# Fitting a minibinder to a LexA repressor DNA-binding domain-containing protein

The surface our binder covers has two parts: a helical face rich in aromatic and aliphatic side chains, and a neighboring loop with prolines and exposed backbone. It belongs to a bacterial LexA repressor DNA-binding domain-containing protein.

Target sequence: MAAPPRFTEKQGQCLAFIWAYSQINERAPAERDLQRYSGVTPPSVHQMVLTLERVGLIRRKPGVARSIELLVNHNCLPTLQPNQPVKSSVQRY

Starting minibinder, 67 residues: MSKKEREKLVLKKLWRGLVNSPRGELNLKITRIAKRELKEILKERPNSPIVKYFLRNVNAWEKEFAQ

Every structure and binding outcome here is a computer prediction, not a measurement. Each variant is made from, and compared with, the best design so far, called the parent. Residues are the binder's unless marked as the target's.

## 1. Ile50 and Trp61

What happens with glutamine in place of Ile50 and leucine in place of Trp61? A large predicted loss, with no reliable bound arrangement. In the parent's third helix, Ile50 rests against target Trp19, Ala20 and Gln23, while Trp61 covers target Pro82 and hydrogen-bonds to the backbone of target Leu80. Glutamine is more polar, and leucine's side chain cannot donate that bond, so either could be responsible.

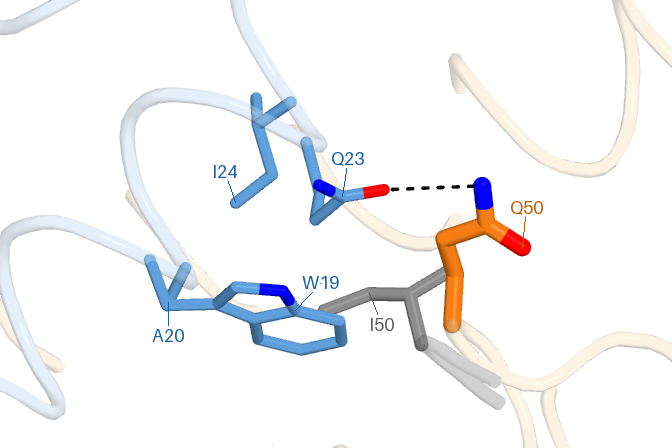
Glutamine in place of Ile50 near target Trp19, Ala20 and Gln23, with the old side chain gray, the new orange and target residues blue. Dashes in these pictures mark polar contacts in a single prediction; the discussion ignores those that don't recur across predictions.

## 2. Lys12 and Ile50

How about glutamate in place of Lys12 and methionine in place of Ile50? This is predicted to weaken binding. Position 12, in the first helix, still meets target Ile24, but Met50 keeps only target Gln23. The binder shifts, and Leu18 leaves target Leu80 and Pro82. Branched isoleucine may fit better than flexible methionine.

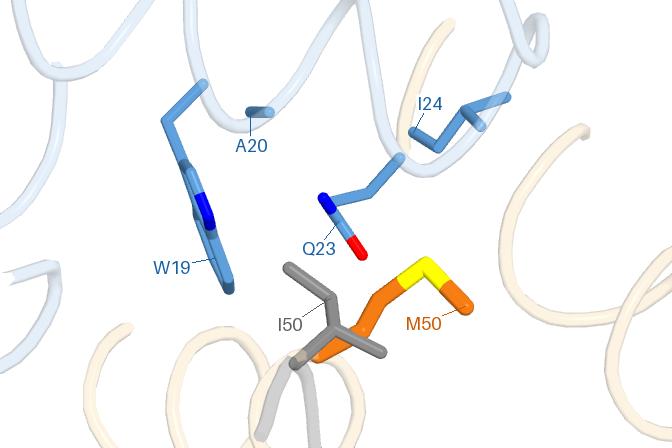
Methionine in place of Ile50, near target Trp19, Ala20 and Gln23.

## 3. Val19 and Glu64

What do you expect from glutamate in place of Val19 and phenylalanine in place of Glu64? A predicted gain, making this the parent. Position 19 gives up target Phe17 and Tyr37, but Phe64 settles against target Pro82, which glutamate only grazed. Tyr53 and Arg56 also reach target Thr79. Aromatic rings pair well with proline, a plausible explanation, though neither swap is tested alone.

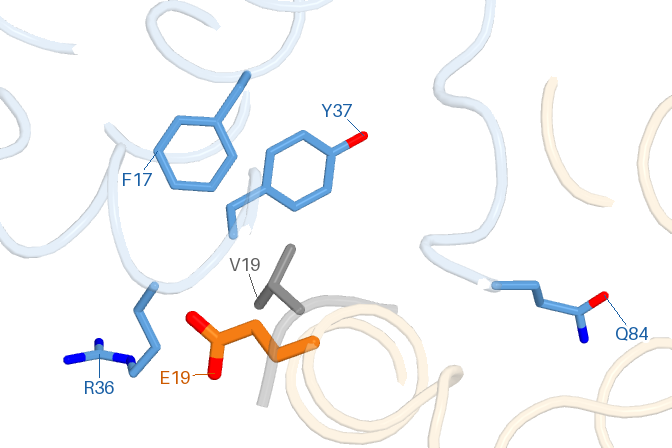
Glutamate in place of Val19, near target Phe17, Arg36 and Tyr37.

## 4. Asn57 and Phe65

How does the third helix take histidine in place of Asn57 and valine in place of Phe65? Binding is predicted to weaken sharply, and the binder cannot be placed with confidence. Asn57 touches target Thr79 and hydrogen-bonds to the backbone of target Leu80; Phe65 lies against target Pro82. Histidine may misalign that bond, and valine offers less surface.

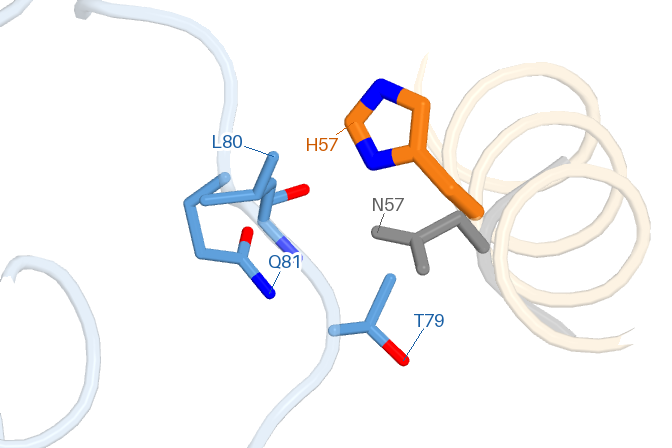
Histidine in place of Asn57, near target Thr79, Leu80 and Gln81.

## 5. Leu18, Ser21 and Phe64

What follows from tyrosine in place of both Leu18 and Phe64, plus alanine in place of Ser21? The trio is predicted to strengthen binding and is carried forward. Tyr18 keeps target Tyr37 and Leu80, adds target Pro82 and hydrogen-bonds to the backbone of target Gln81. That may outweigh losing serine's bond to the backbone of target Asn83. Positions 21 and 64 stay on target Pro82.

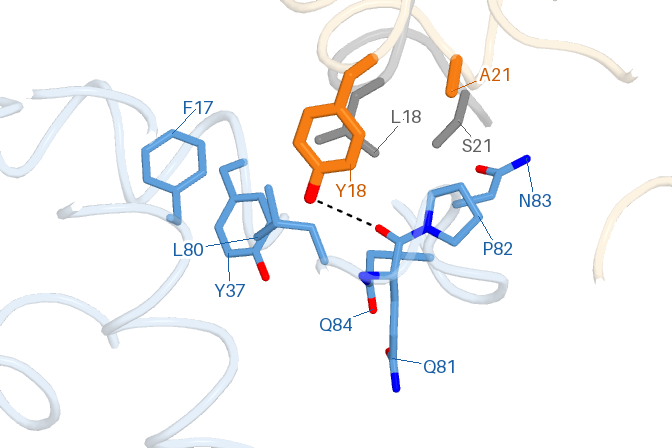
Tyrosine in place of Leu18 and alanine in place of Ser21, near target Tyr37, Gln81 and Pro82.

## 6. Tyr53, Arg56 and Trp61

And leucine in place of both Tyr53 and Trp61, with phenylalanine in place of Arg56? The predicted loss is large, leaving no trustworthy complex. In the parent, Tyr53, Arg56 and Trp61 hydrogen-bond to the backbone of target Pro78, Leu77 and Leu80, respectively. None of the new side chains can do so, which probably loosens the hold on the loop.

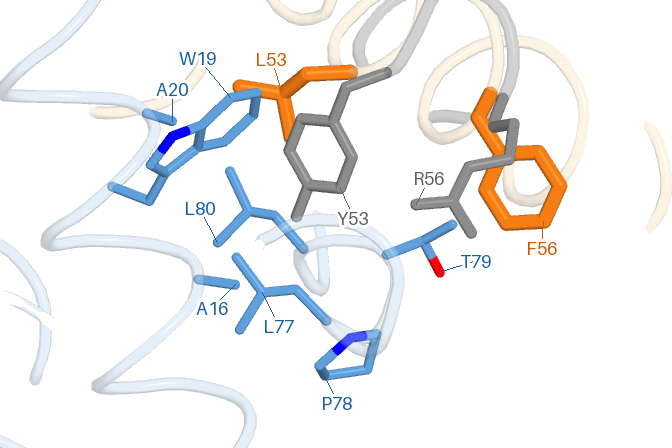
Leucine in place of Tyr53 and phenylalanine in place of Arg56, overlaid on the parent's pose near target Trp19, Leu77 and Pro78.

## 7. Lys12 and Trp15

Where do arginine in place of Lys12 and methionine in place of Trp15 take us? Predicted binding is essentially unchanged, so the parent stays. Arg12 leans more fully on target Ile24. Met15 retains target Phe17, Ala20 and Ile24, trading target Tyr21 for Leu80. This hydrophobic patch apparently does not require a ring.

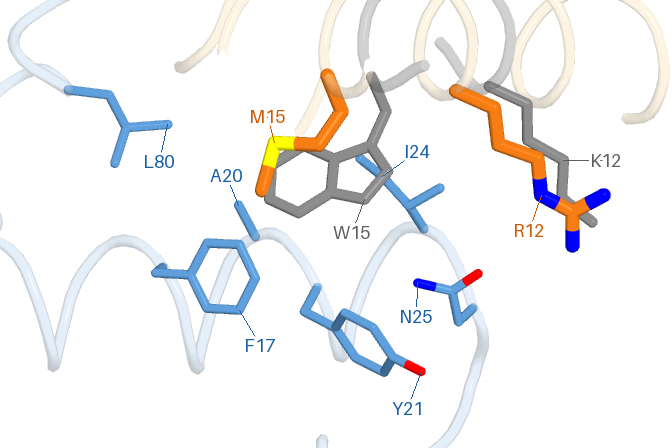
Methionine in place of Trp15 and arginine in place of Lys12, near target Phe17, Tyr21 and Ile24.

## 8. Glu19 and Phe54

What about arginine in place of Glu19 and lysine in place of Phe54? A steep predicted loss, with no dependable placement. In the current parent, Glu19 forms a salt bridge with target Arg36, and Phe54 covers target Ala20 and Ile24. Arginine could repel its like-charged neighbor, while lysine would bring charge onto a nonpolar patch.

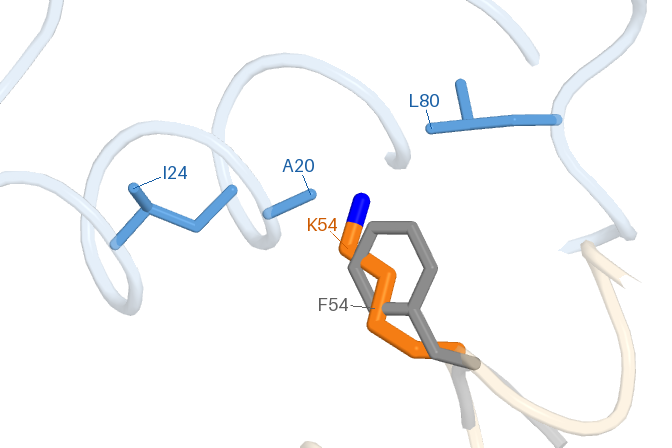
Lysine in place of Phe54, near target Ala20, Ile24 and Leu80.

## 9. Tyr18 and Tyr53

How do phenylalanine in place of Tyr18 and methionine in place of Tyr53 fare? They are predicted to weaken binding greatly, leaving the binder's position uncertain. The tyrosines hydrogen-bond to the backbone of target Gln81 and Pro78, and Tyr53 also presses against target Trp19. Losing both hydroxyls and a ring may undo these interactions.

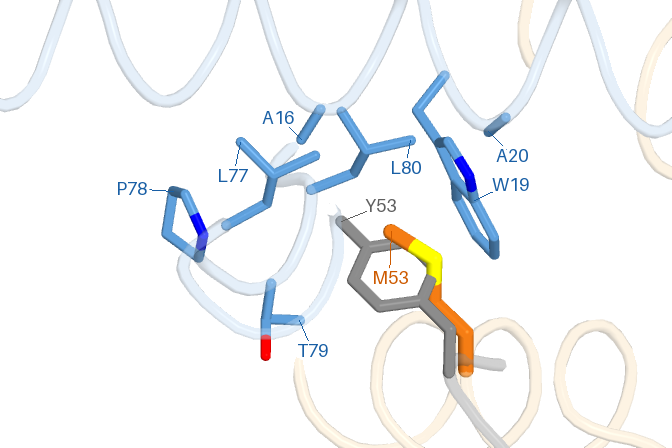
Methionine in place of Tyr53, near target Trp19, Pro78 and Thr79.

## 10. Glu19, Tyr64 and Phe65

What if we put aspartate in place of both Glu19 and Phe65, and leucine in place of Tyr64? We get a large predicted loss. Asp19 preserves the salt bridge to target Arg36, and Leu64 still touches target Pro82, but Asp65 loses that proline. Reduced aromatic cover there is a likely cause.

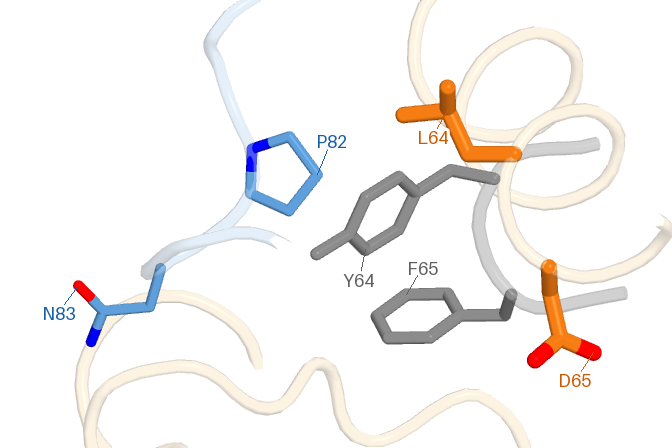
Leucine in place of Tyr64 and aspartate in place of Phe65, near target Pro82 and Asn83.

## 11. Trp15 and Ala34

What comes of methionine in place of Trp15 with glycine in place of Ala34? A predicted gain, and a new parent. Met15 keeps tryptophan's partners, target Phe17, Ala20, Tyr21 and Ile24. Lys12, Tyr18 and Glu19 gain packing against target Ile24, Gln81 and Phe17, respectively. Position 34, in the second helix, has no lasting target contact either way, so the contacts leave unclear why this pairing outdoes variant 7.

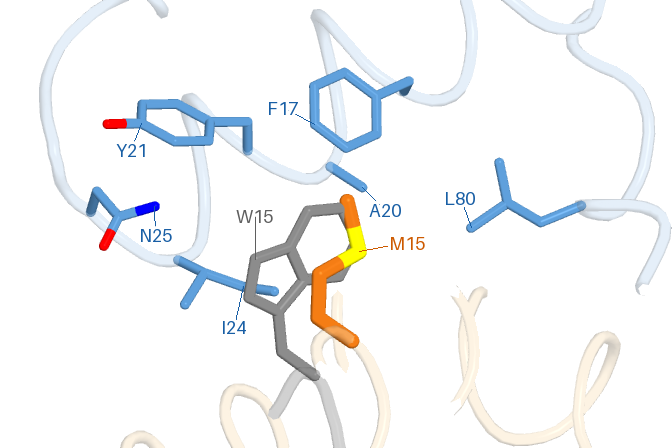
Methionine in place of Trp15, near target Phe17, Ala20, Tyr21 and Ile24.

## 12. Leu11 and Leu26

What would glutamate in place of Leu11 and alanine in place of Leu26 do? They are predicted to weaken binding severely, and no convincing complex emerges. Leu11 meets target Ile24, an unwelcoming partner for a charge. Leu26 reaches from a loop to target Pro82, perhaps too far for alanine.

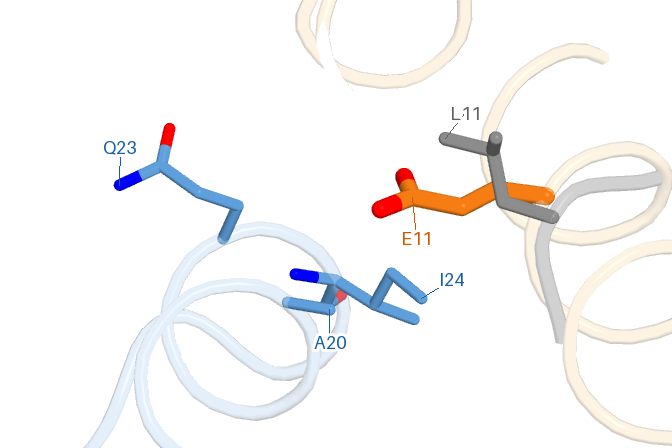
Glutamate in place of Leu11, overlaid on the parent's pose near target Ala20, Gln23 and Ile24.

## 13. Lys12, Tyr18 and Ala21

How about arginine in place of Lys12, phenylalanine in place of Tyr18 and glycine in place of Ala21? The answer is a predicted loss. Arg12 adds a hydrogen bond to target Asn25, but Phe18, though still packed, loses the bond to target Gln81, and Gly21 leaves target Pro82. The missing hydroxyl, the more flexible loop or both may matter.

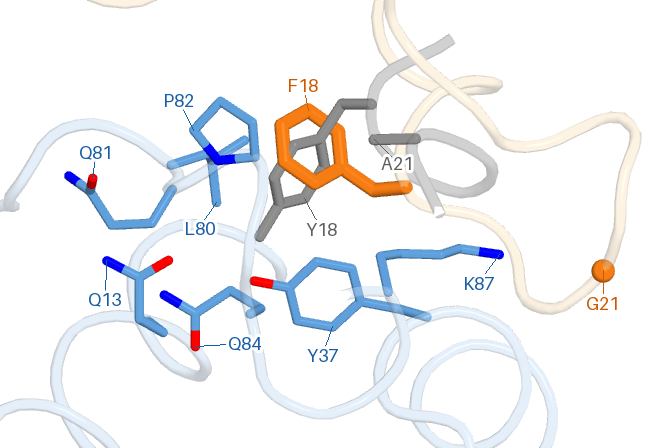
Phenylalanine in place of Tyr18 and glycine in place of Ala21, near target Gln81, Pro82 and Lys87.

## 14. Ile30 and Pro49

What is your guess for valine in place of Ile30 and alanine in place of Pro49? A large predicted loss. Position 30 makes no stable target contact before or after. Ala49 keeps target Trp19 but loses target His74, while Ala21 and Leu26 slip off target Pro82. Proline's rigid ring may help seat the third helix.

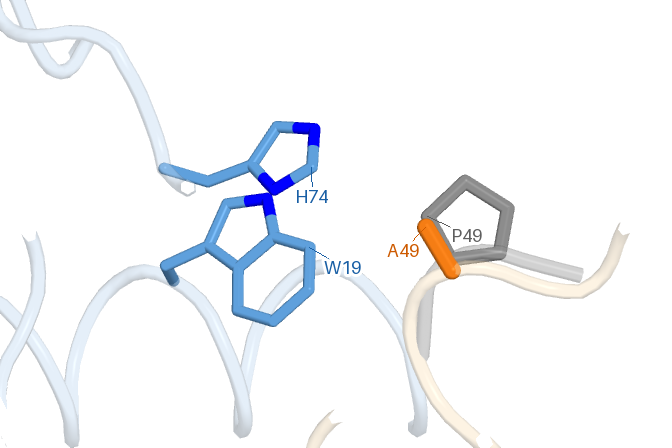
Alanine in place of Pro49, near target Trp19 and His74.

## 15. Lys12 and Ile30

And if valine in place of Ile30 accompanies arginine in place of Lys12? Predicted binding holds about level, and the parent stays. Arginine meets target Ile24 as lysine does, Val30 remains off the interface, and Leu26 loses target Pro82. Valine seems tolerable, pointing to the Pro49 swap as the likelier problem in variant 14.

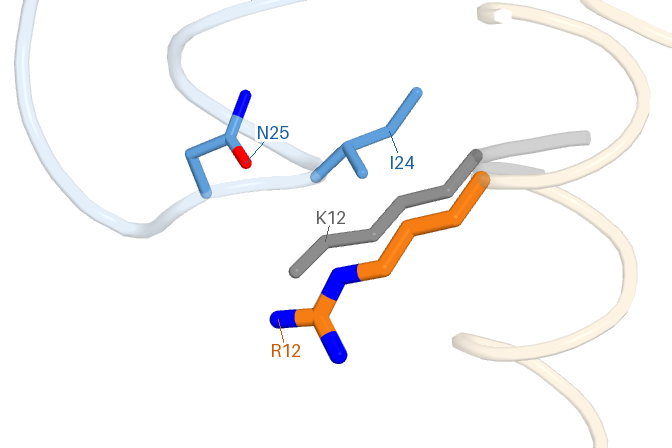
Arginine in place of Lys12, near target Ile24 and Asn25.

## 16. Leu26 and Phe54

What results from alanine in place of Leu26 and tyrosine in place of Phe54? Binding is predicted to weaken greatly. Tyr54 still covers target Ala20 and Ile24, where its hydroxyl may be unwelcome, and positions 21 and 26 lose target Pro82. Variant 15 shed Leu26's contact without evident cost, so that contact alone seems an insufficient explanation.

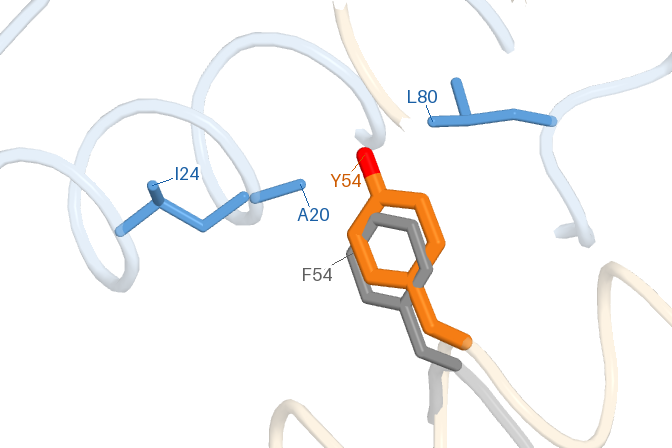
Tyrosine in place of Phe54, near target Ala20, Ile24 and Leu80.

## What does this target want?

Variant 11 is the best overall, a large predicted gain over the start. It carries Met15, Tyr18, Glu19, Ala21, Gly34 and Tyr64.

Its sequence: MSKKEREKLVLKKLMRGYENAPRGELNLKITRIGKRELKEILKERPNSPIVKYFLRNVNAWEKYFAQ

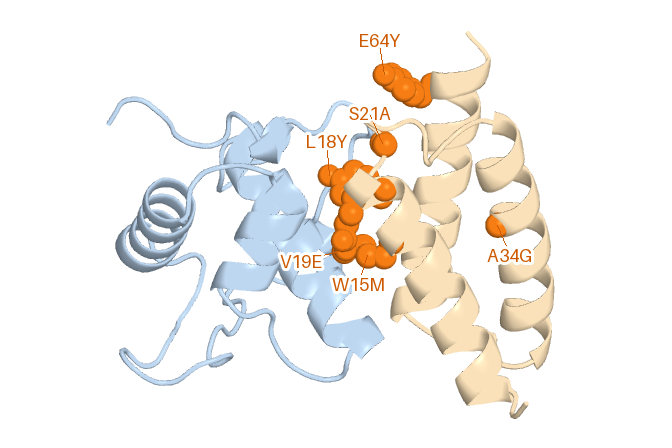
The final complex, with the target pale blue, the binder pale orange and side chains that differ from the start as orange spheres.

On the target's helical face, the predictions favor nonpolar side chains: Leu11, Met15 and Phe54 around target Ile24, and Pro49 and Ile50 against target Trp19. Nearby, Lys8 and Glu19 complement the charges of target Glu26 and Arg36.

Along the target's loop, they favor side chains that hydrogen-bond to backbone, namely Tyr18, Tyr53, Arg56, Asn57 and Trp61, with aromatic rings at 64 and 65 around target Pro82.

Because the swaps came in groups, each position's role remains an inference. Still, the predictions argue against removing those hydrogen-bonding groups, bringing polar groups onto the hydrophobic face, or trimming Pro49 and the side chains surrounding target Pro82.